# Mutating a nanobody against an ABM domain-containing protein

The nanobody covers a patch of its target, an ABM domain-containing protein, centred on a proline- and glycine-containing loop between a helix and a strand. A second helix and a stretch near the N-terminus border the patch.

Target sequence: MNALFATTPEPPYYAAIFTSQRHAGDQGYAAMADRMAELASQQPGYLGAESTRDAQGFGITVSYWVSEAAIHHWKQHAEHQIAQATGHTTWYEHFEVRIAKVERAYRKPA

Starting nanobody: QVQLQESGGGVVGPGGSLRLACAFSGRTSGILFVAWFRQTPGEERDFVAAIRWDNGITSYGDFVEGRFTITRDNAKNTVNLQMNFLKPEDTADYYCAAGVRLSPSRLEMYWGQGTQVTVSS

Structure prediction before any mutation:
Amino acid sequence: MNALFATTPEPPYYAAIFTSQRHAGDQGYAAMADRMAELASQQPGYLGAESTRDAQGFGITVSYWVSEAAIHHWKQHAEHQIAQATGHTTWYEHFEVRIAKVERAYRKPA
Amino acid sequence: QVQLQESGGGVVGPGGSLRLACAFSGRTSGILFVAWFRQTPGEERDFVAAIRWDNGITSYGDFVEGRFTITRDNAKNTVNLQMNFLKPEDTADYYCAAGVRLSPSRLEMYWGQGTQVTVSS
């Protein structure tokens, strides 16, 4: 359970919300997704991430950042890395990105 | 726990330069990144720059426009912010902060007390 939850500091901080619908088939997705998660964790200002995807390929990934600028720099870096993937393979039928400021947070007491 | 102390603030004319330093003492294990923020009275803190502690990857706020450079000095246990081509709108209190992993389930932000930068118009 603990490995699934991001361990963020006290707010405020920012969330980048990536919601997507996958095509069927892997086509290198799992390997690239693992690589992108590792690269994100190496960026300055990264505070953690949470992700899930259902059996129909609908998924949500939320990453947490100290600033909007950190998200912007990560997005540019991620775009360069993805451009190196085979350009004829598409992984998503659709995706959306939303940027939000987290003003307050709480967790279940242990 | 880690203690942070800023230095290097002061008064400078437009177009001038200043070099801020953030010195670390106490427990420095677990630092993930160091960042600079700035704040003017009555406003929220603005992100200025950050550097990843282990690999040196940096990021900057958009308003920096290539004018500032954040660096880490391992020998002196400091993080520096070189600020060039300063403008009156850069006038603010500048704070350094560290994101520190205290345990697998605990990440905390630690803040210095700030140093004032004034760019006279």

All structures and binding effects here are computed, not measured. Numbering runs sequentially along each chain and follows no antibody scheme.

At the start, the binder's CDR1 meets target G45, L47 and V66, CDR2 lies along target S41 to P44, and CDR3 reaches target T7 and P9. Framework residues contribute too, including a salt bridge from binder E44 to target K101. Each variant mutates the current lead, initially the starting nanobody.

## Variant 1: I57M

I57M in CDR2 leaves the prediction about level, so the current lead stays. Isoleucine rests against target P44, and methionine keeps that contact while extending to Q43. A flexible nonpolar chain seems acceptable here, but the added reach brings no evident gain.

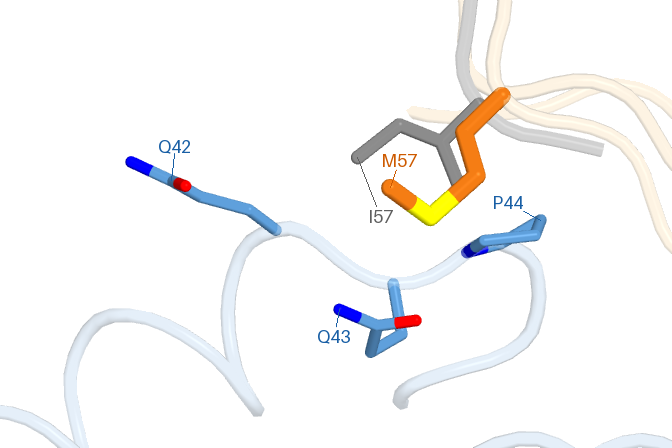
I57M beside target Q42, Q43 and P44, with the old side chain gray, the new one orange and target residues blue. Throughout, dashed lines are the polar contacts of just the one model drawn; the text goes by what most predictions agree on, which may be fewer bonds.

## Variant 2: T58S and L107I

With T58S in CDR2 and L107I in CDR3, the design is less likely to bind, by the model. T58 only grazes target P44, whereas L107 sits against target P9 and L47. Isoleucine branches nearer the backbone and may fit there less well, but the variant cannot be placed reliably, and neither mutation is tested alone.

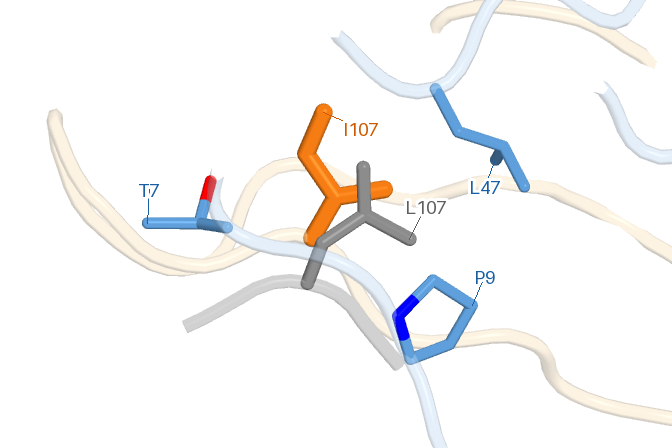
L107I near target T7, P9 and L47.

## Variant 3: R52N

R52N in CDR2 comes out behind in the prediction. Arginine hydrogen-bonds to the backbone of target S41 and lies along Q42 and P44. The variant has no dependable pose, but the shorter, uncharged asparagine probably cannot span the same distance.

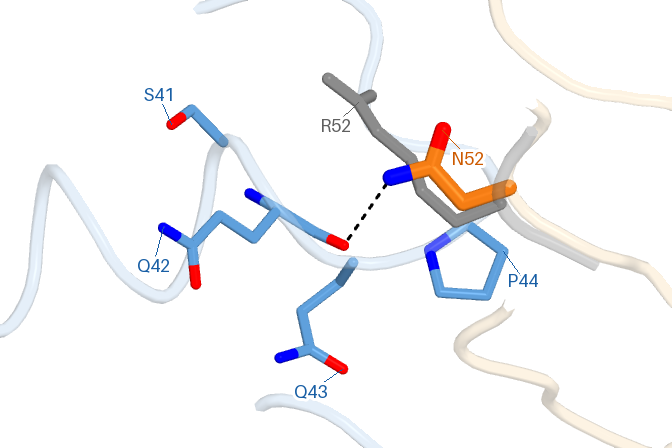
R52N with target S41 through P44.

## Variant 4: I57E

The model rates I57E in CDR2 less likely to bind. No trustworthy pose shows what replaces isoleucine's contact with target P44. A carboxylate is costly to withdraw from water and is plausibly a poor partner for the nonpolar proline ring.

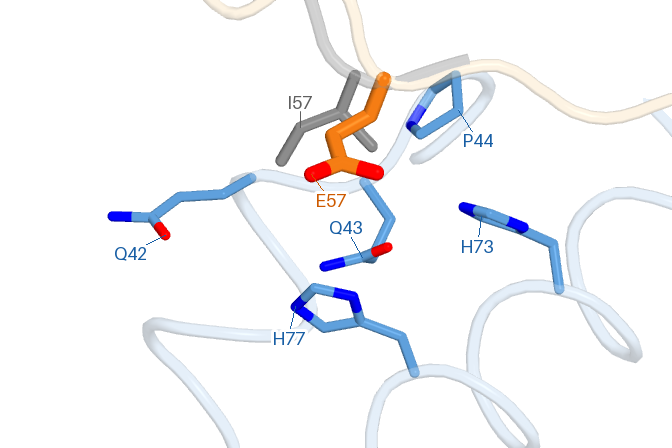
I57E among target Q42, Q43, P44, H73 and H77.

## Variant 5: S59M

S59M, at the end of CDR2, comes out ahead in the prediction and becomes the current lead. Serine touches only target H73, while methionine also reaches P44, A69 and A70. The backbone of binder Y60 loses its hydrogen bond to target H73, but filling the space between loop and helix with a nonpolar chain apparently outweighs that loss.

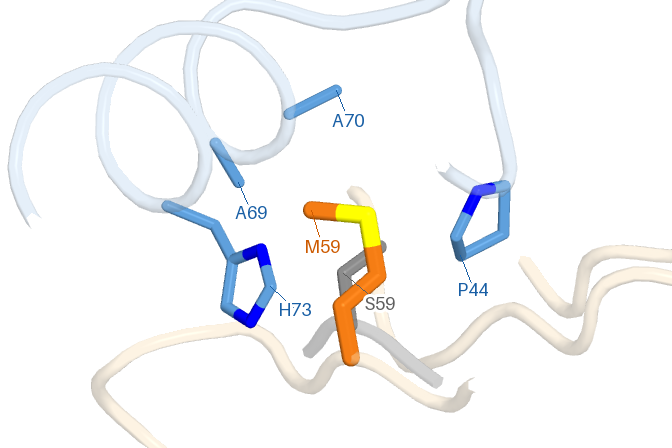
S59M with target P44, A69, A70 and H73.

## Variant 6: R52K and T58S

Together, R52K and T58S in CDR2 make the design more likely to bind, by the model, and both enter the current lead. Lysine keeps the positive charge and the contacts with target Q42 and P44, though it lacks arginine's hydrogen bond to target S41 here. Binder position 58 skims target P44 and H73 before and after. The contacts do not explain the gain.

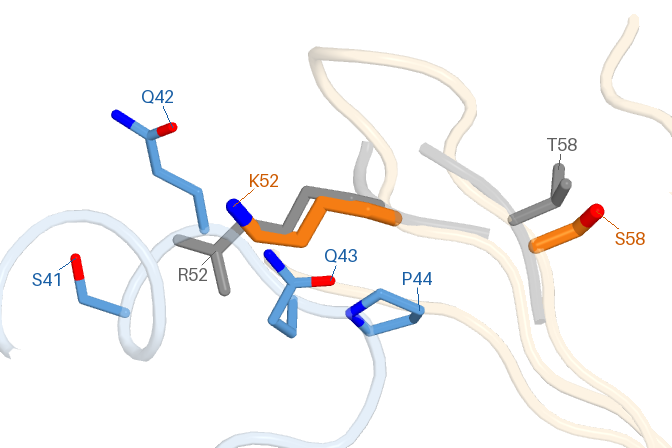
R52K and T58S alongside target S41 through P44.

## Variant 7: A50P and I57H

The CDR2 pair A50P and I57H falls far behind in the prediction. In the current lead, A50 brushes target P44 and I57 rests on it; the variant's placement is uncertain. Proline may distort the binder's strand, or histidine may be too polar for this contact.

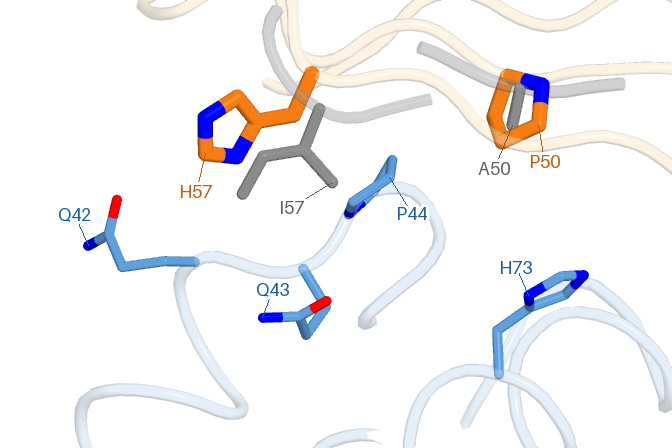
A50P and I57H near target Q42, Q43, P44 and H73.

## Variant 8: A50L and I51L

A50L with I51L, both in CDR2, is much less likely to bind, by the model. L50 makes fuller contact with target P44 than alanine does, while position 51 loses its faint touch there. Binder N55 also loses its hydrogen bond to the backbone of target Q42, and binder E44 comes near the like-charged target E103. Added bulk may be nudging the binder out of position.

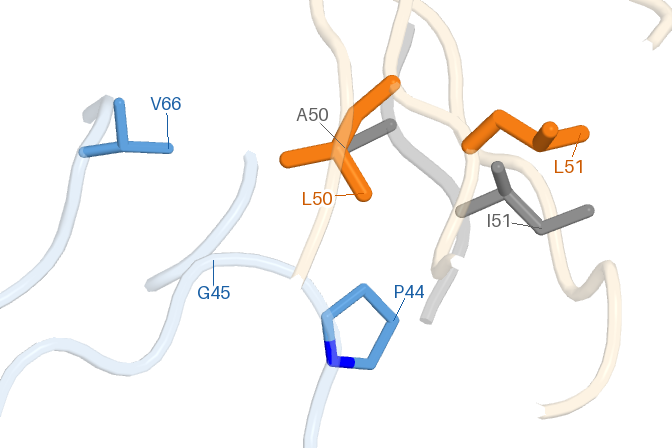
A50L and I51L beside target P44, G45 and V66.

## Variant 9: F33R and L107F

Combining F33R in CDR1 with L107F in CDR3 puts the design far behind in the prediction. F33 covers target G45, L47 and V66. In the variant's altered pose, arginine instead hydrogen-bonds to the target backbone at S41 and Q43, and binder residue 107 moves from target P9 to A37, E38 and S41. The new contacts apparently do not compensate for the original nonpolar fit.

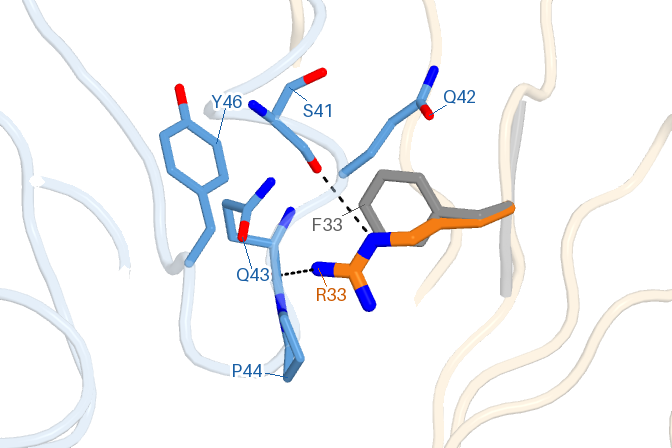
F33R with target S41 through P44 and Y46, the old binder superimposed on the new pose.

## Variant 10: F33Y and K52E

By the model, F33Y in CDR1 plus K52E in CDR2 is far less likely to bind. No reliable pose emerges. Tyrosine adds a hydroxyl to the ring that meets target G45, L47 and V66, and glutamate reverses the charge beside target Q42 and P44. Either could be responsible.

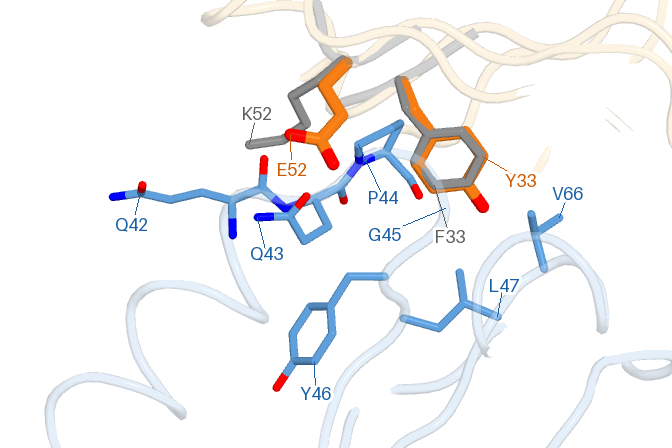
F33Y and K52E superimposed on the earlier pose, with target Q42 through L47 and V66.

## Variant 11: I57W

I57W in CDR2 roughly ties with the current lead in the prediction and is not kept. Tryptophan gives up isoleucine's contact with target P44 and lies against Q42 and Q43, which looks like an even trade.

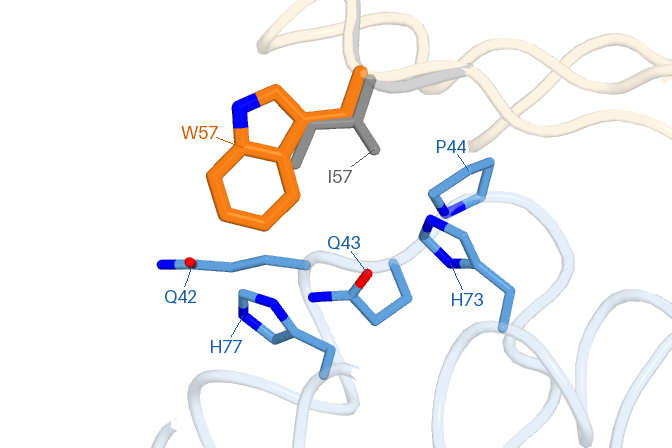
I57W near target Q42, Q43, P44, H73 and H77.

## Variant 12: I57W and G99A

Paired with G99A in CDR3, I57W comes out ahead in the prediction, and both join the current lead. W57 now reaches target L39 as well as Q42 and Q43. Since I57W alone is neutral, G99A makes the difference, at least alongside tryptophan. Neither glycine nor alanine holds a contact with the target, so alanine may act indirectly by restricting the flexibility of CDR3.

In this lead, binder K52 hydrogen-bonds to the backbone of target S41, and binder L107 spreads across target T7, T8, P9 and L47.

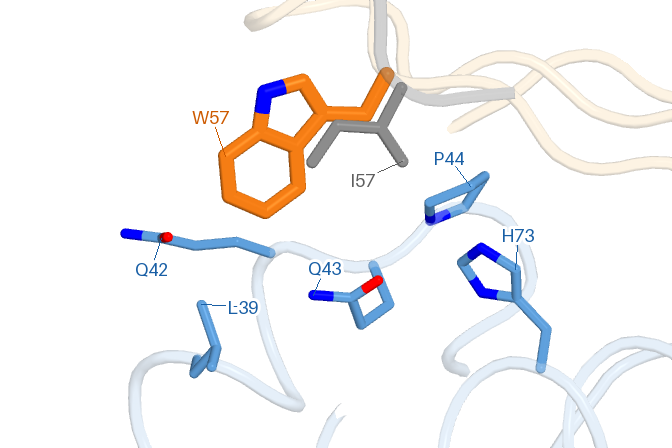
I57W with target L39, Q42, Q43, P44 and H73.

## Variant 13: F33T and I51R

F33T in CDR1 and I51R in CDR2 leave the design much less likely to bind, by the model. Threonine hydrogen-bonds to the backbone of target G45 but no longer reaches L47 or V66. Binder position 51 stays marginal to target P44, which binder W57 now contacts. The lost nonpolar coverage seems the likelier cause, though the pair cannot establish that.

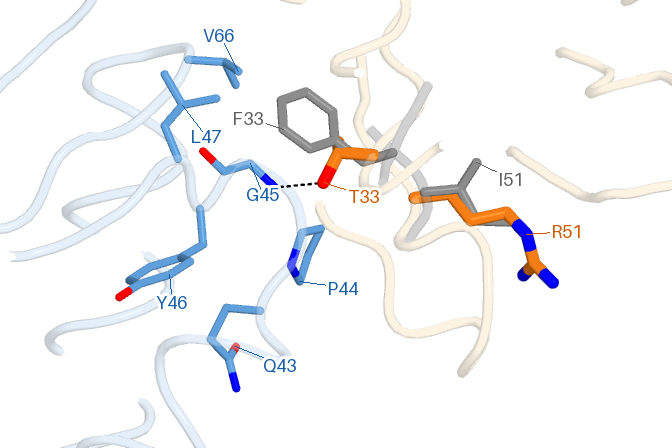
F33T and I51R beside target Q43 through L47 and V66.

## Variant 14: N55D and L107F

The prediction places N55D in CDR2 with L107F in CDR3 far behind. The variant's pose is unresolved. N55 hydrogen-bonds to the backbone of target Q42, and aspartate lacks its amide donor. Phenylalanine may also be too bulky for leucine's place against target T7, T8, P9 and L47.

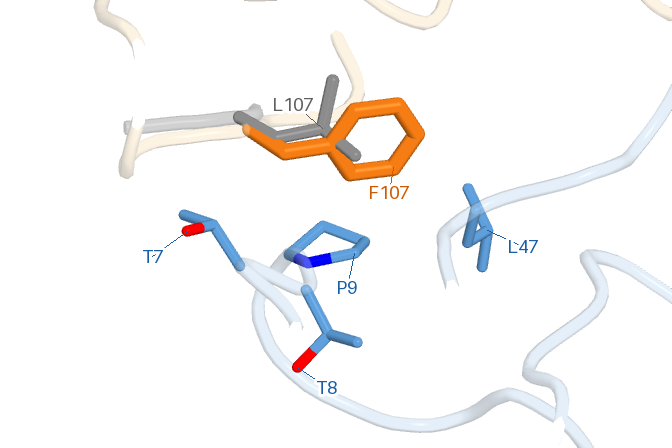
L107F superimposed on the earlier pose, with target T7, T8, P9 and L47.

## Variant 15: F33P and S105K

A design carrying F33P in CDR1 and S105K in CDR3 is less likely to bind, by the model. Proline keeps target G45 and V66 but loses L47. Binder position 105 still grazes target T7, though no longer target R107. Binder K52 loses its contacts with target S41 and P44. New contacts from binder A50 to target P44 and from the binder P104 backbone to target T7 seem insufficient to compensate.

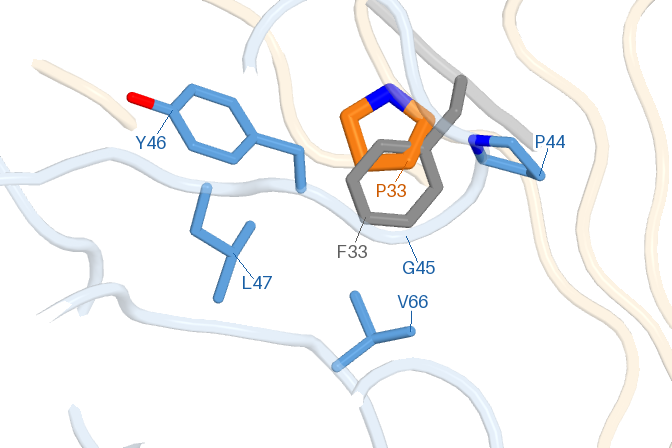
F33P near target P44 through L47 and V66.

## Variant 16: F33Y and L107S

F33Y in CDR1, combined with L107S in CDR3, ends up far behind in the prediction. The model cannot settle on a pose. Serine removes most of the nonpolar surface that meets target P9 and L47, and tyrosine's hydroxyl may be unwelcome near target L47 and V66. As in variant 10, tyrosine's own effect cannot be separated.

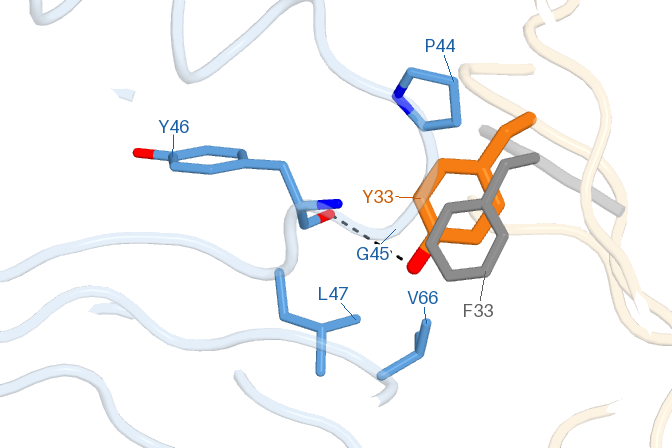
F33Y with target P44 through L47 and V66.

## Variant 17: K52R

Restoring arginine in CDR2 with K52R leaves the design about as likely to bind, by the model, so lysine stays. Both residues hydrogen-bond to the backbone of target S41 and touch Q42 and P44. Arginine adds target Q43, and binder R101 gains a hydrogen bond to target T7, without evident benefit. Either long, positive side chain seems to serve.

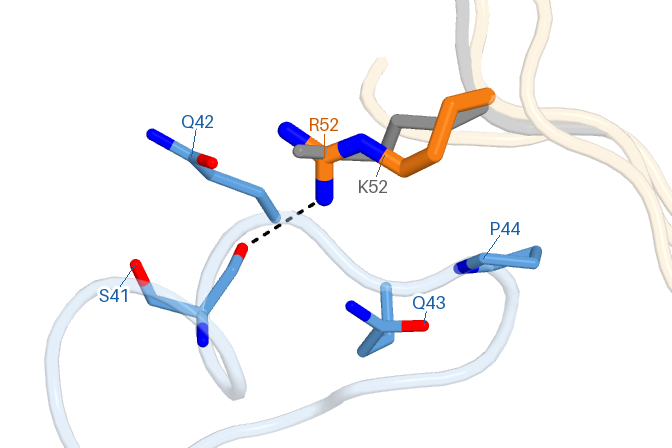
K52R alongside target S41 through P44.

## Variant 18: F33I and S105N

With F33I in CDR1 and S105N in CDR3, the design drops far behind in the prediction. Isoleucine meets target G45 and Y46 but misses L47 and V66, while binder position 105 stays peripheral. Binder F47, K52 and L107 lose target V66, P44 and L47, respectively, although binder W57 gains P44. Nonpolar character alone may not be enough at position 33.

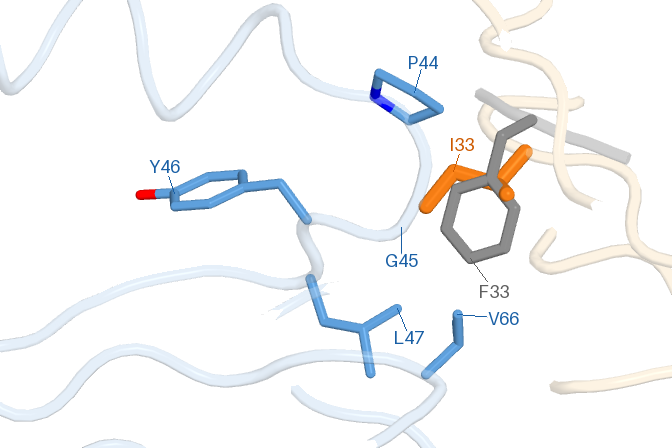
F33I beside target P44 through L47 and V66.

## Variant 19: F33Q

On its own, F33Q in CDR1 makes the design far less likely to bind, by the model. Glutamine hydrogen-bonds to the target backbone at G45 and Y46 but gives up L47 and V66, and binder L107 also loses target L47. This single mutation suggests that polar bonds cannot replace the broad, nonpolar ring of phenylalanine.

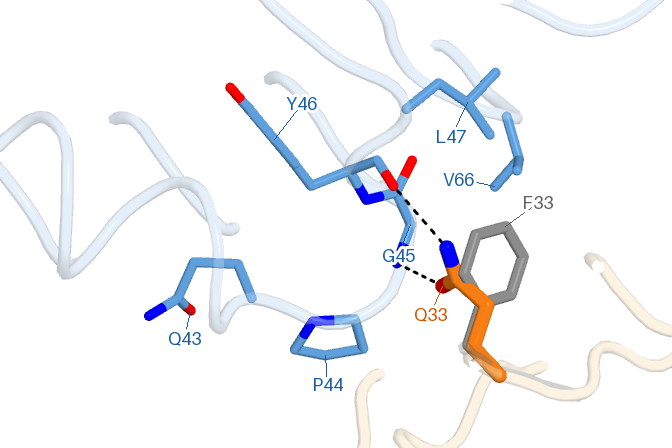
F33Q with target Q43 through L47 and V66.

## The final design

The overall best is variant 12, which carries R52K, I57W, T58S, S59M and G99A. It comes out far ahead of the starting nanobody in the prediction, with a confidently modelled interface.

Final sequence: QVQLQESGGGVVGPGGSLRLACAFSGRTSGILFVAWFRQTPGEERDFVAAIKWDNGWSMYGDFVEGRFTITRDNAKNTVNLQMNFLKPEDTADYYCAAAVRLSPSRLEMYWGQGTQVTVSS

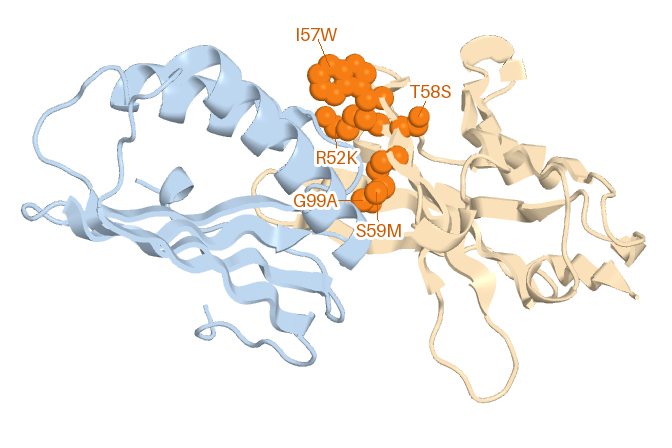
The final complex, with the target pale blue, the binder pale orange and side chains that differ from the start as orange spheres.

## What this target wants from a binder

The predictions favor nonpolar side chains fitted around the target's P44 to L47 stretch. Binder F33 covers target G45, L47 and V66, binder L107 links target L47 with T7 to P9, and binder M59 spans from target P44 to the helix bearing A69, A70 and H73. The framework contacts of binder F37, E44 and F47 persist in the final design, but no mutation tests them.

Along the target's L39 to P44 edge, the model prefers a long, positive side chain at binder position 52, and the best design keeps the backbone bond made by binder N55. Position 57 accepts isoleucine, methionine or tryptophan, with tryptophan coming out ahead when binder position 99 is alanine.

The clearest things to avoid, from single mutations, are glutamine at 33, asparagine at 52 and glutamate at 57. Every other variant that replaces binder F33, and every one that changes A50, I51, N55, S105 or L107, also falls behind in the prediction, though always as a pair of mutations. Here, new hydrogen bonds do not appear to make up for lost nonpolar fit.